User: How can a small helical binder grip an exposed strand, where backbone groups need hydrogen bonds and greasy side chains sit beside polar ones? The target is Cys-tRNA(Pro)/Cys-tRNA(Cys) deacylase from Gammaproteobacteria.

Target sequence: MTPAIVTAQRAGIVFQVHEYQHDPAAESYGEEAAAALGLDPACVFKTLLVSLSGHKSPLAVAVLPVSHRLSLKAIAKALGAKKADMADPKAAERSSGYVVGGISPLGQKKALPTVIDSSAEALPQINVSAGRRGLEIELAPADLARLTRGIFAPLITE

Starting 64-residue minibinder: SKALEALLRKELRQINIGALKARGVTEEEFLARFRRREEAGKITTEADMRRELRAFLEEVRKRQ

The predicted pose of the binder on its target:
Amino acid sequence: MTPAIVTAQRAGIVFQVHEYQHDPAAESYGEEAAAALGLDPACVFKTLLVSLSGHKSPLAVAVLPVSHRLSLKAIAKALGAKKADMADPKAAERSSGYVVGGISPLGQKKALPTVIDSSAEALPQINVSAGRRGLEIELAPADLARLTRGIFAPLITE
Amino acid sequence: SKALEALLRKELRQINIGALKARGVTEEEFLARFRRREEAGKITTEADMRRELRAFLEEVRKRQ
């Protein structure tokens, strides 16, 4: 059981865990998950860490559809930070307690400001990593926001 | 349909059972619903089965 699954269980929310066999050579981890599970890519979300300038937290979490790119300006705006950059991968792993490619927004070692792309609000359920590649949690976006104390805001480019 | 039911049972084991029990819902309730819809011809593929499961979970989430 991953920290993400333990967190969801302790919260008493309704969720489902999906497992699939991942291909180590796959280029896009999130799109691989959508294809393997037969899901609309718009309901499969990736989890990225960013570094912040001009904010009390040095890091933040972005949750957005796997088929889109993060707007660094958008997440900085959503959090009232001066600037955001992609976090150093090793710093992301140390902060979250997960390995890059399998970072979950749930059960991270350090609680960070979290922004969920606003497209999630229209979906009854979304999928995020459960803490390793090949393992996904399907849950209501409102439950994810509550458990991460996250906010919804536009995060995607284009 | 024995293959679809076996797959469904595998998927049900991945659901948070504590949340279902807290809402007074059992696996038997869903299995009974699934069988009725399968007998009615509404579930013939794996994709149908997965769609039914998602709809059921959404209904459960709305229960108090």

Reply: It has to cover the greasy patches while supplying partners for the polar groups it shields from water. All structures and binding effects here are computed, not measured.

User: What do R54E and R61K do?

Reply: In binder helix 4, Arg54 forms a salt bridge with target Glu138, and Arg61 rests against target Val14 and Ala140. The mutant is strongly disfavored by the calculation and has no reliable pose. Charge repulsion from Glu138 probably contributes.

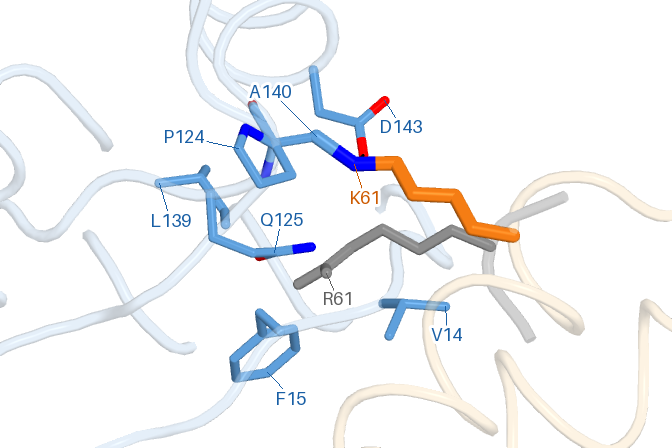
R61K is shown near target Val14 and Ala140, with the old side chain gray, the new orange and target residues blue. Each close-up shows one of several predicted models, with close polar atoms joined by dashes; the discussion ignores those that don't recur across predictions.

User: And E11H with R54K?

Reply: Binder Glu11, in helix 1, hydrogen-bonds to target Gln16, while Arg54 supplies the salt bridge. The pair is predicted to weaken binding, and its placement is uncertain. Lysine keeps the charge, so arginine's shape or Glu11's bond may matter.

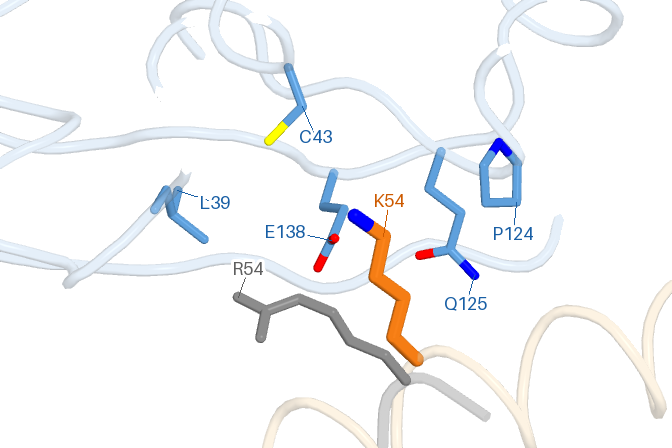
R54K is shown near target Gln125 and Glu138.

User: What about E11S and R61M?

Reply: The original residues reach target Gln16, and Val14 and Ala140, respectively. This mutant comes out behind in the prediction, with its contacts unresolved. Serine may be too short, and methionine lacks arginine's polar tip.

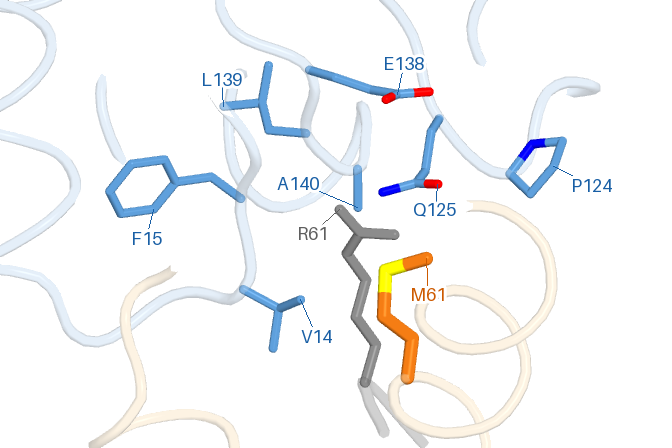
R61M appears beside target Val14 and Ala140.

User: How do E11D and I15A fare?

Reply: Binder Glu11 and the loop residue Ile15 both contact target Gln16. The replacements are predicted to diminish binding. No clear pose emerges, but shortening both side chains plausibly leaves Gln16 less well held.

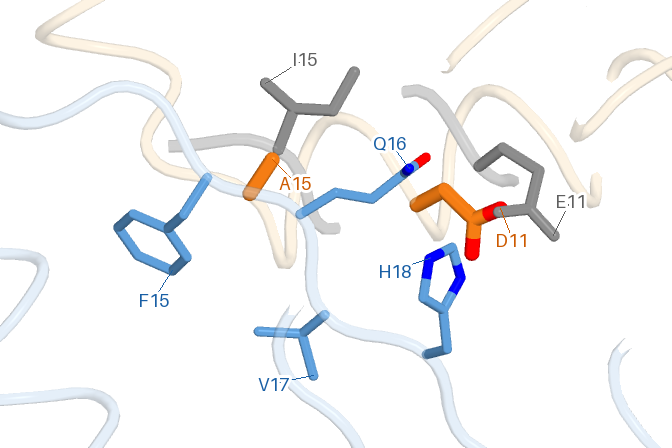
I15A and E11D appear around target Gln16.

User: And Q14I with R61Y?

Reply: Binder Gln14, ending helix 1, lies against target Val17 and pairs with its backbone, while Arg61 covers target Val14 and Ala140. The mutant is predicted to be very damaging and has no settled placement. A rigid ring may fit poorly where arginine bends.

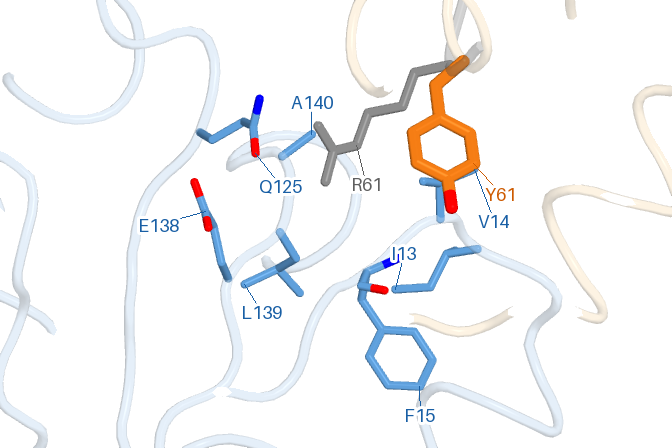
R61Y is overlaid on the earlier pose, near target Val14 and Ala140.

User: What happens with S1Q and R54E?

Reply: Binder Ser1 has no lasting target contact, whereas Arg54 pairs with target Glu138. The mutant comes out far behind in the prediction. Its pose is uncertain, but placing two acids together is the likelier cause.

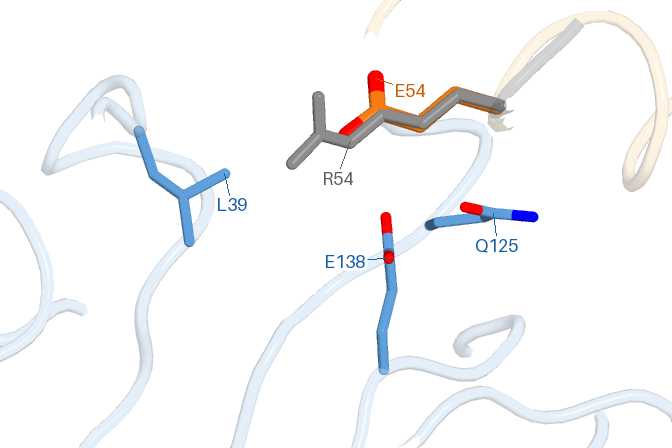
R54E is shown with target Gln125 and Glu138.

User: What about Q14T and E58A?

Reply: Binder Gln14 pairs with target Val17, and Glu58, in helix 4, only grazes target Pro124 and Gln125. The mutant is predicted to strengthen binding, and replaces the starting design as the running best. Thr14 keeps the backbone pairing and adds a hydrogen bond to target Gln16, Ala58 stays peripheral, and binder Leu20 now meets target Val14. The new bond may help, as may removing an acid, but the two effects are not separated.

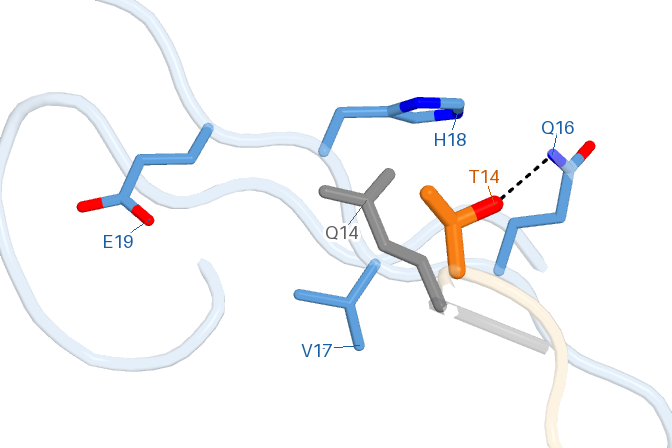
Q14T appears alongside target Gln16 and Val17.

User: On that background, what do R23K and R54E do?

Reply: Binder Arg23, in helix 2, bonds to the backbone of target Gly12 and leans on target Val14. Arg54 has its salt bridge and now a backbone hydrogen bond with target Gln125. The pair is predicted to weaken binding sharply, leaving no dependable pose. Charge reversal is again a likely contributor.

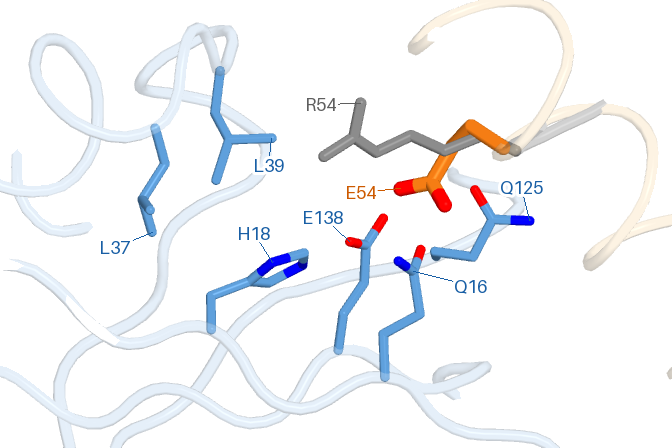
R54E is overlaid on the earlier pose, near target Gln125 and Glu138.

User: And L8F with T45S?

Reply: Neither binder Leu8, in helix 1, nor Thr45, in a loop, steadily touches the target. The mutant is favored by the calculation, so both replacements join the running best. The new residues also lack steady contacts, while binder Arg54 settles against target Gln125 and binder Leu20 leaves target Val14. These contacts do not clearly explain the gain.

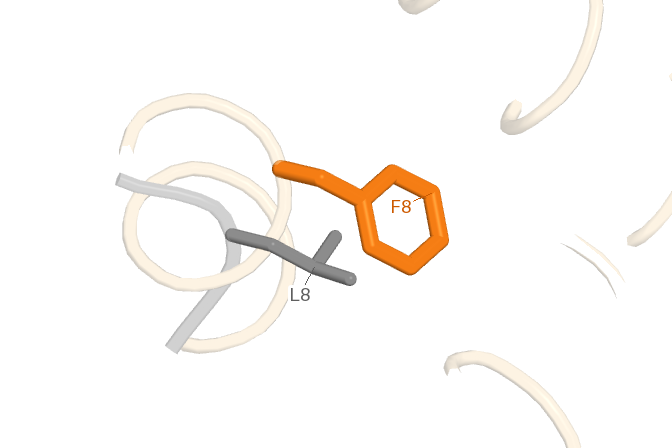
L8F is shown with no target residue close enough to draw.

User: How about T14F and R61L?

Reply: Binder Thr14 bonds to target Gln16 and Val17. Arg61, besides its packing, now hydrogen-bonds to target Gln125 and the backbone of target Val14. The mutant is predicted to be highly damaging and cannot be placed reliably. Neither new side chain can hydrogen-bond, which may be why.

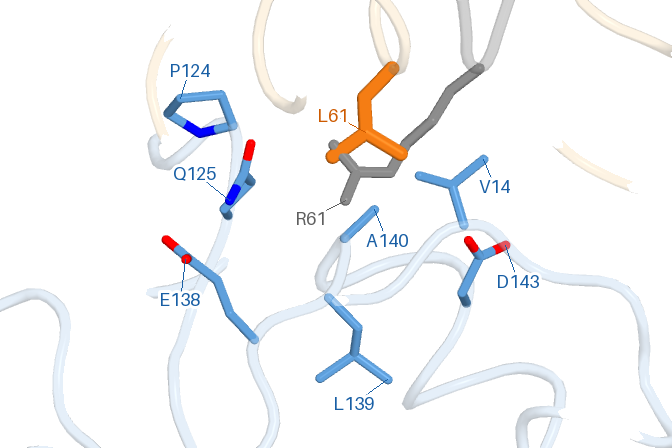
R61L appears among target Val14, Gln125 and Ala140.

User: What do L12V and T14Q do?

Reply: Binder Leu12, in helix 1, has no stable target contact, while Thr14 engages target Gln16 and Val17. The pair is predicted to diminish binding greatly, with no clear pose. Restoring glutamine may forfeit the Gln16 bond, and valine may destabilize the helix.

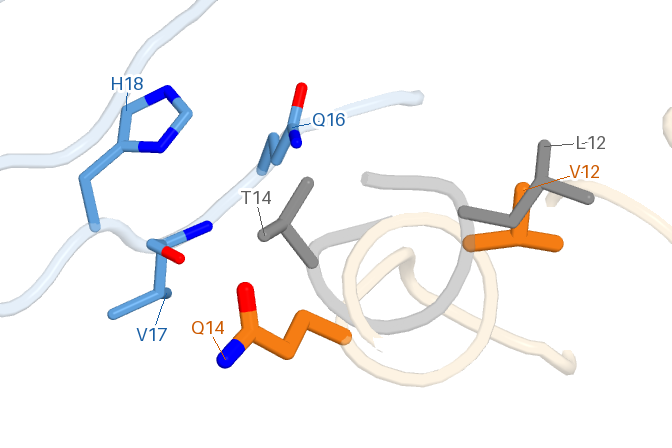
T14Q and L12V are shown with target Gln16 and Val17.

User: And F8M with T14E?

Reply: Binder Phe8 lies off the interface, and Thr14 holds the target strand. This mutant is heavily disfavored by the calculation. Its contacts are unresolved, though glutamate is probably a poor substitute for a compact hydroxyl side chain.

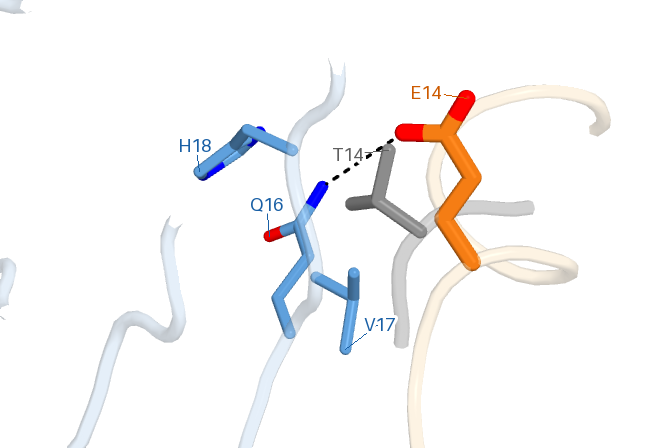
T14E appears beside target Gln16, Val17 and His18.

User: What about A19N and A58Q?

Reply: Binder Ala19, in helix 2, sits against target Val14, and Ala58 just brushes target Gln125. The mutant comes out far behind in the prediction, lacking a trustworthy pose. A larger, polar residue may crowd the valine.

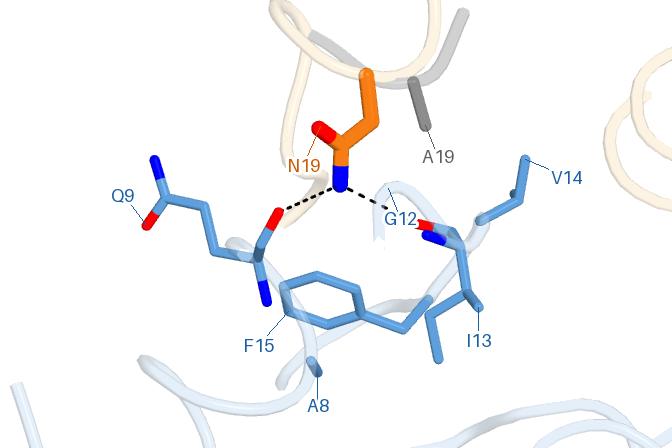
A19N is shown near target Ile13 and Val14.

User: How do N16R and A19L fare?

Reply: The binder's loop residue Asn16 bonds to the backbones of target Ile13 and Phe15, while Ala19 meets target Val14. The pair is predicted to weaken binding severely, and its placement is doubtful. Arginine probably cannot reproduce those close bonds, and leucine may be too bulky.

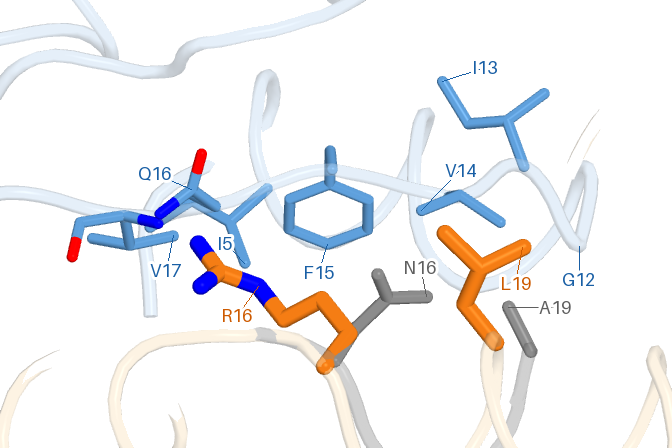
N16R and A19L are overlaid on the earlier pose, near target Ile13, Val14 and Phe15.

User: And E39A with L53I?

Reply: Binder Glu39, in helix 3, makes no persistent target contact, and Leu53, in helix 4, only skims target Gln16. The mutant is predicted to boost binding and becomes the running best. Both positions stay as peripheral as before, but binder Leu20 regains target Val14. A subtle shift in helix packing might be responsible.

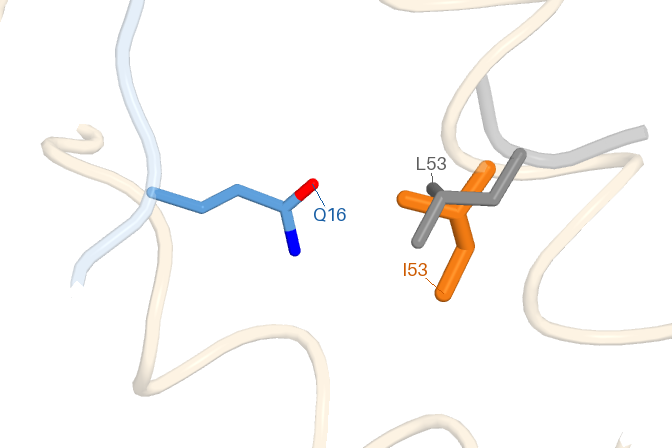
L53I appears near target Gln16.

User: What happens with T14Y and I15Y?

Reply: Binder Thr14 and Ile15 both touch target Gln16, and Thr14 pairs with target Val17. The mutant is strongly disfavored by the calculation, with no convincing pose. Two large rings could obstruct the backbone pairing.

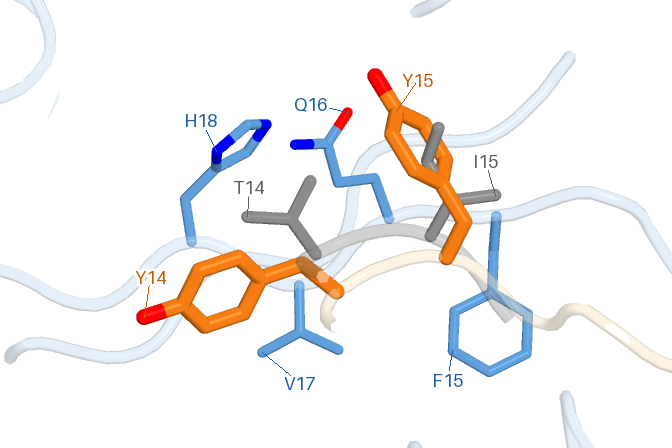
T14Y and I15Y are shown along target Phe15 to His18.

User: What about I15N and V60F?

Reply: Binder Ile15 rests on target Gln16, and Val60, in helix 4, scarcely reaches target Val14. The pair is predicted to be very damaging, and its contacts are uncertain. Lost nonpolar packing or crowding by phenylalanine could explain it.

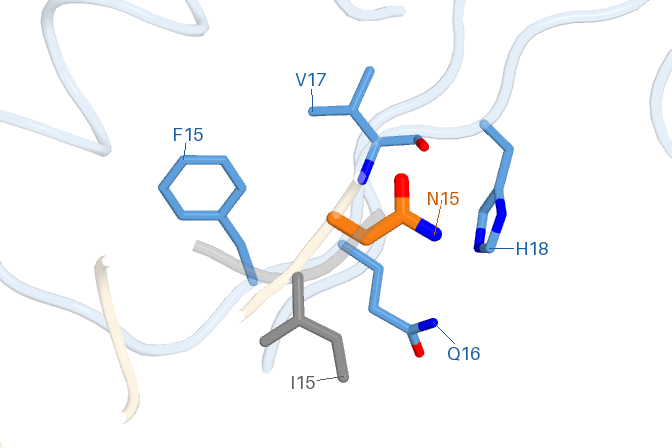
I15N is overlaid on the earlier pose, near target Gln16.

User: And I15N with R54H?

Reply: Binder Ile15 covers target Gln16, while Arg54 engages target Gln125 and Glu138. The mutant comes out far behind in the prediction, without a settled pose. Histidine, short and mostly neutral, probably loses the salt bridge, though I15N may share the blame.

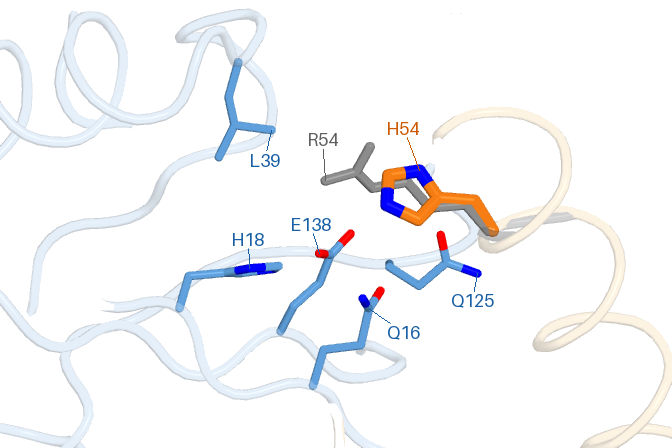
R54H is overlaid on the earlier pose, near target Gln125 and Glu138.

User: What do R54L and L57T do?

Reply: Binder Arg54 bridges to target Glu138, and Leu57, a turn along helix 4, lies across target Val14 and Gln16. The pair is predicted to diminish binding greatly. No reliable pose results, plausibly because both charge pairing and nonpolar cover are reduced.

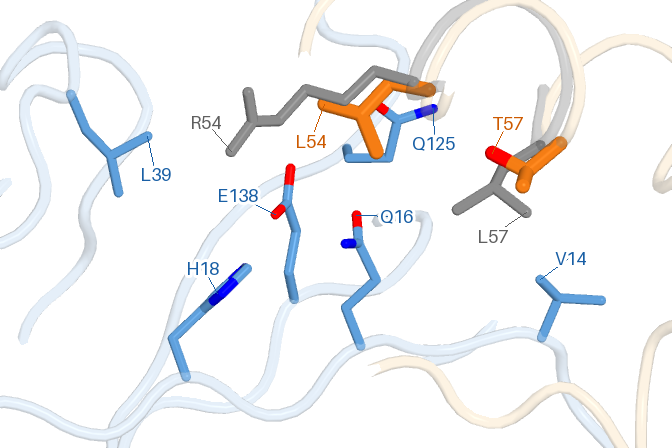
R54L and L57T are overlaid on the earlier pose, near target Val14, Gln16 and Glu138.

User: Which design is best overall?

Reply: The one carrying L8F, Q14T, E39A, T45S, L53I and E58A. It comes out far ahead of the start in the prediction, with a confidently modelled interface.

Its sequence: SKALEALFRKELRTINIGALKARGVTEEEFLARFRRREAAGKITSEADMRREIRAFLAEVRKRQ

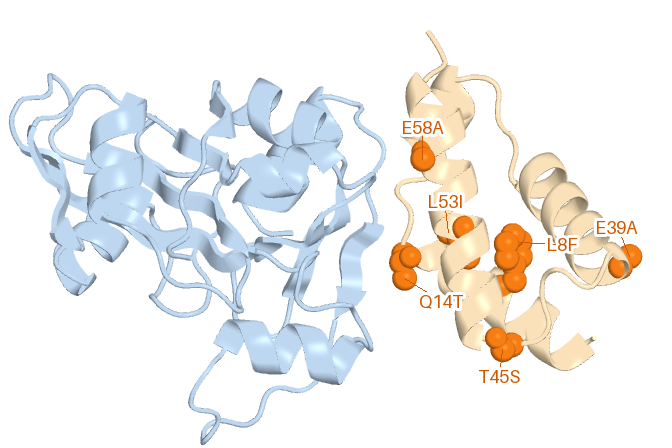
The final complex shows the target pale blue, the binder pale orange and the side chains that differ from the start as orange spheres.

User: So what does this target want from a binder?

Reply: The predictions favor backbone pairing with target Phe15 and Val17 through compact polar residues, binder Asn16 and Thr14. Target Gln16 takes hydrogen bonds from binder Glu11 and Thr14, and nonpolar cover from binder Ile15 and Leu57. Target Val14 is surrounded by the binder's small Ala19, along with Leu20 and Leu57.

Binder arginines combine packing with long polar reach: Arg23 to the backbone of target Gly12, Arg54 to target Glu138, and Arg61 to target Val14 and Gln125.

The predictions disfavor an acid facing target Glu138, bulk at binder positions 14, 16 and 19, and giving up Glu11, Ile15 or those arginines. Replacements came in pairs, so each single-position preference remains an inference.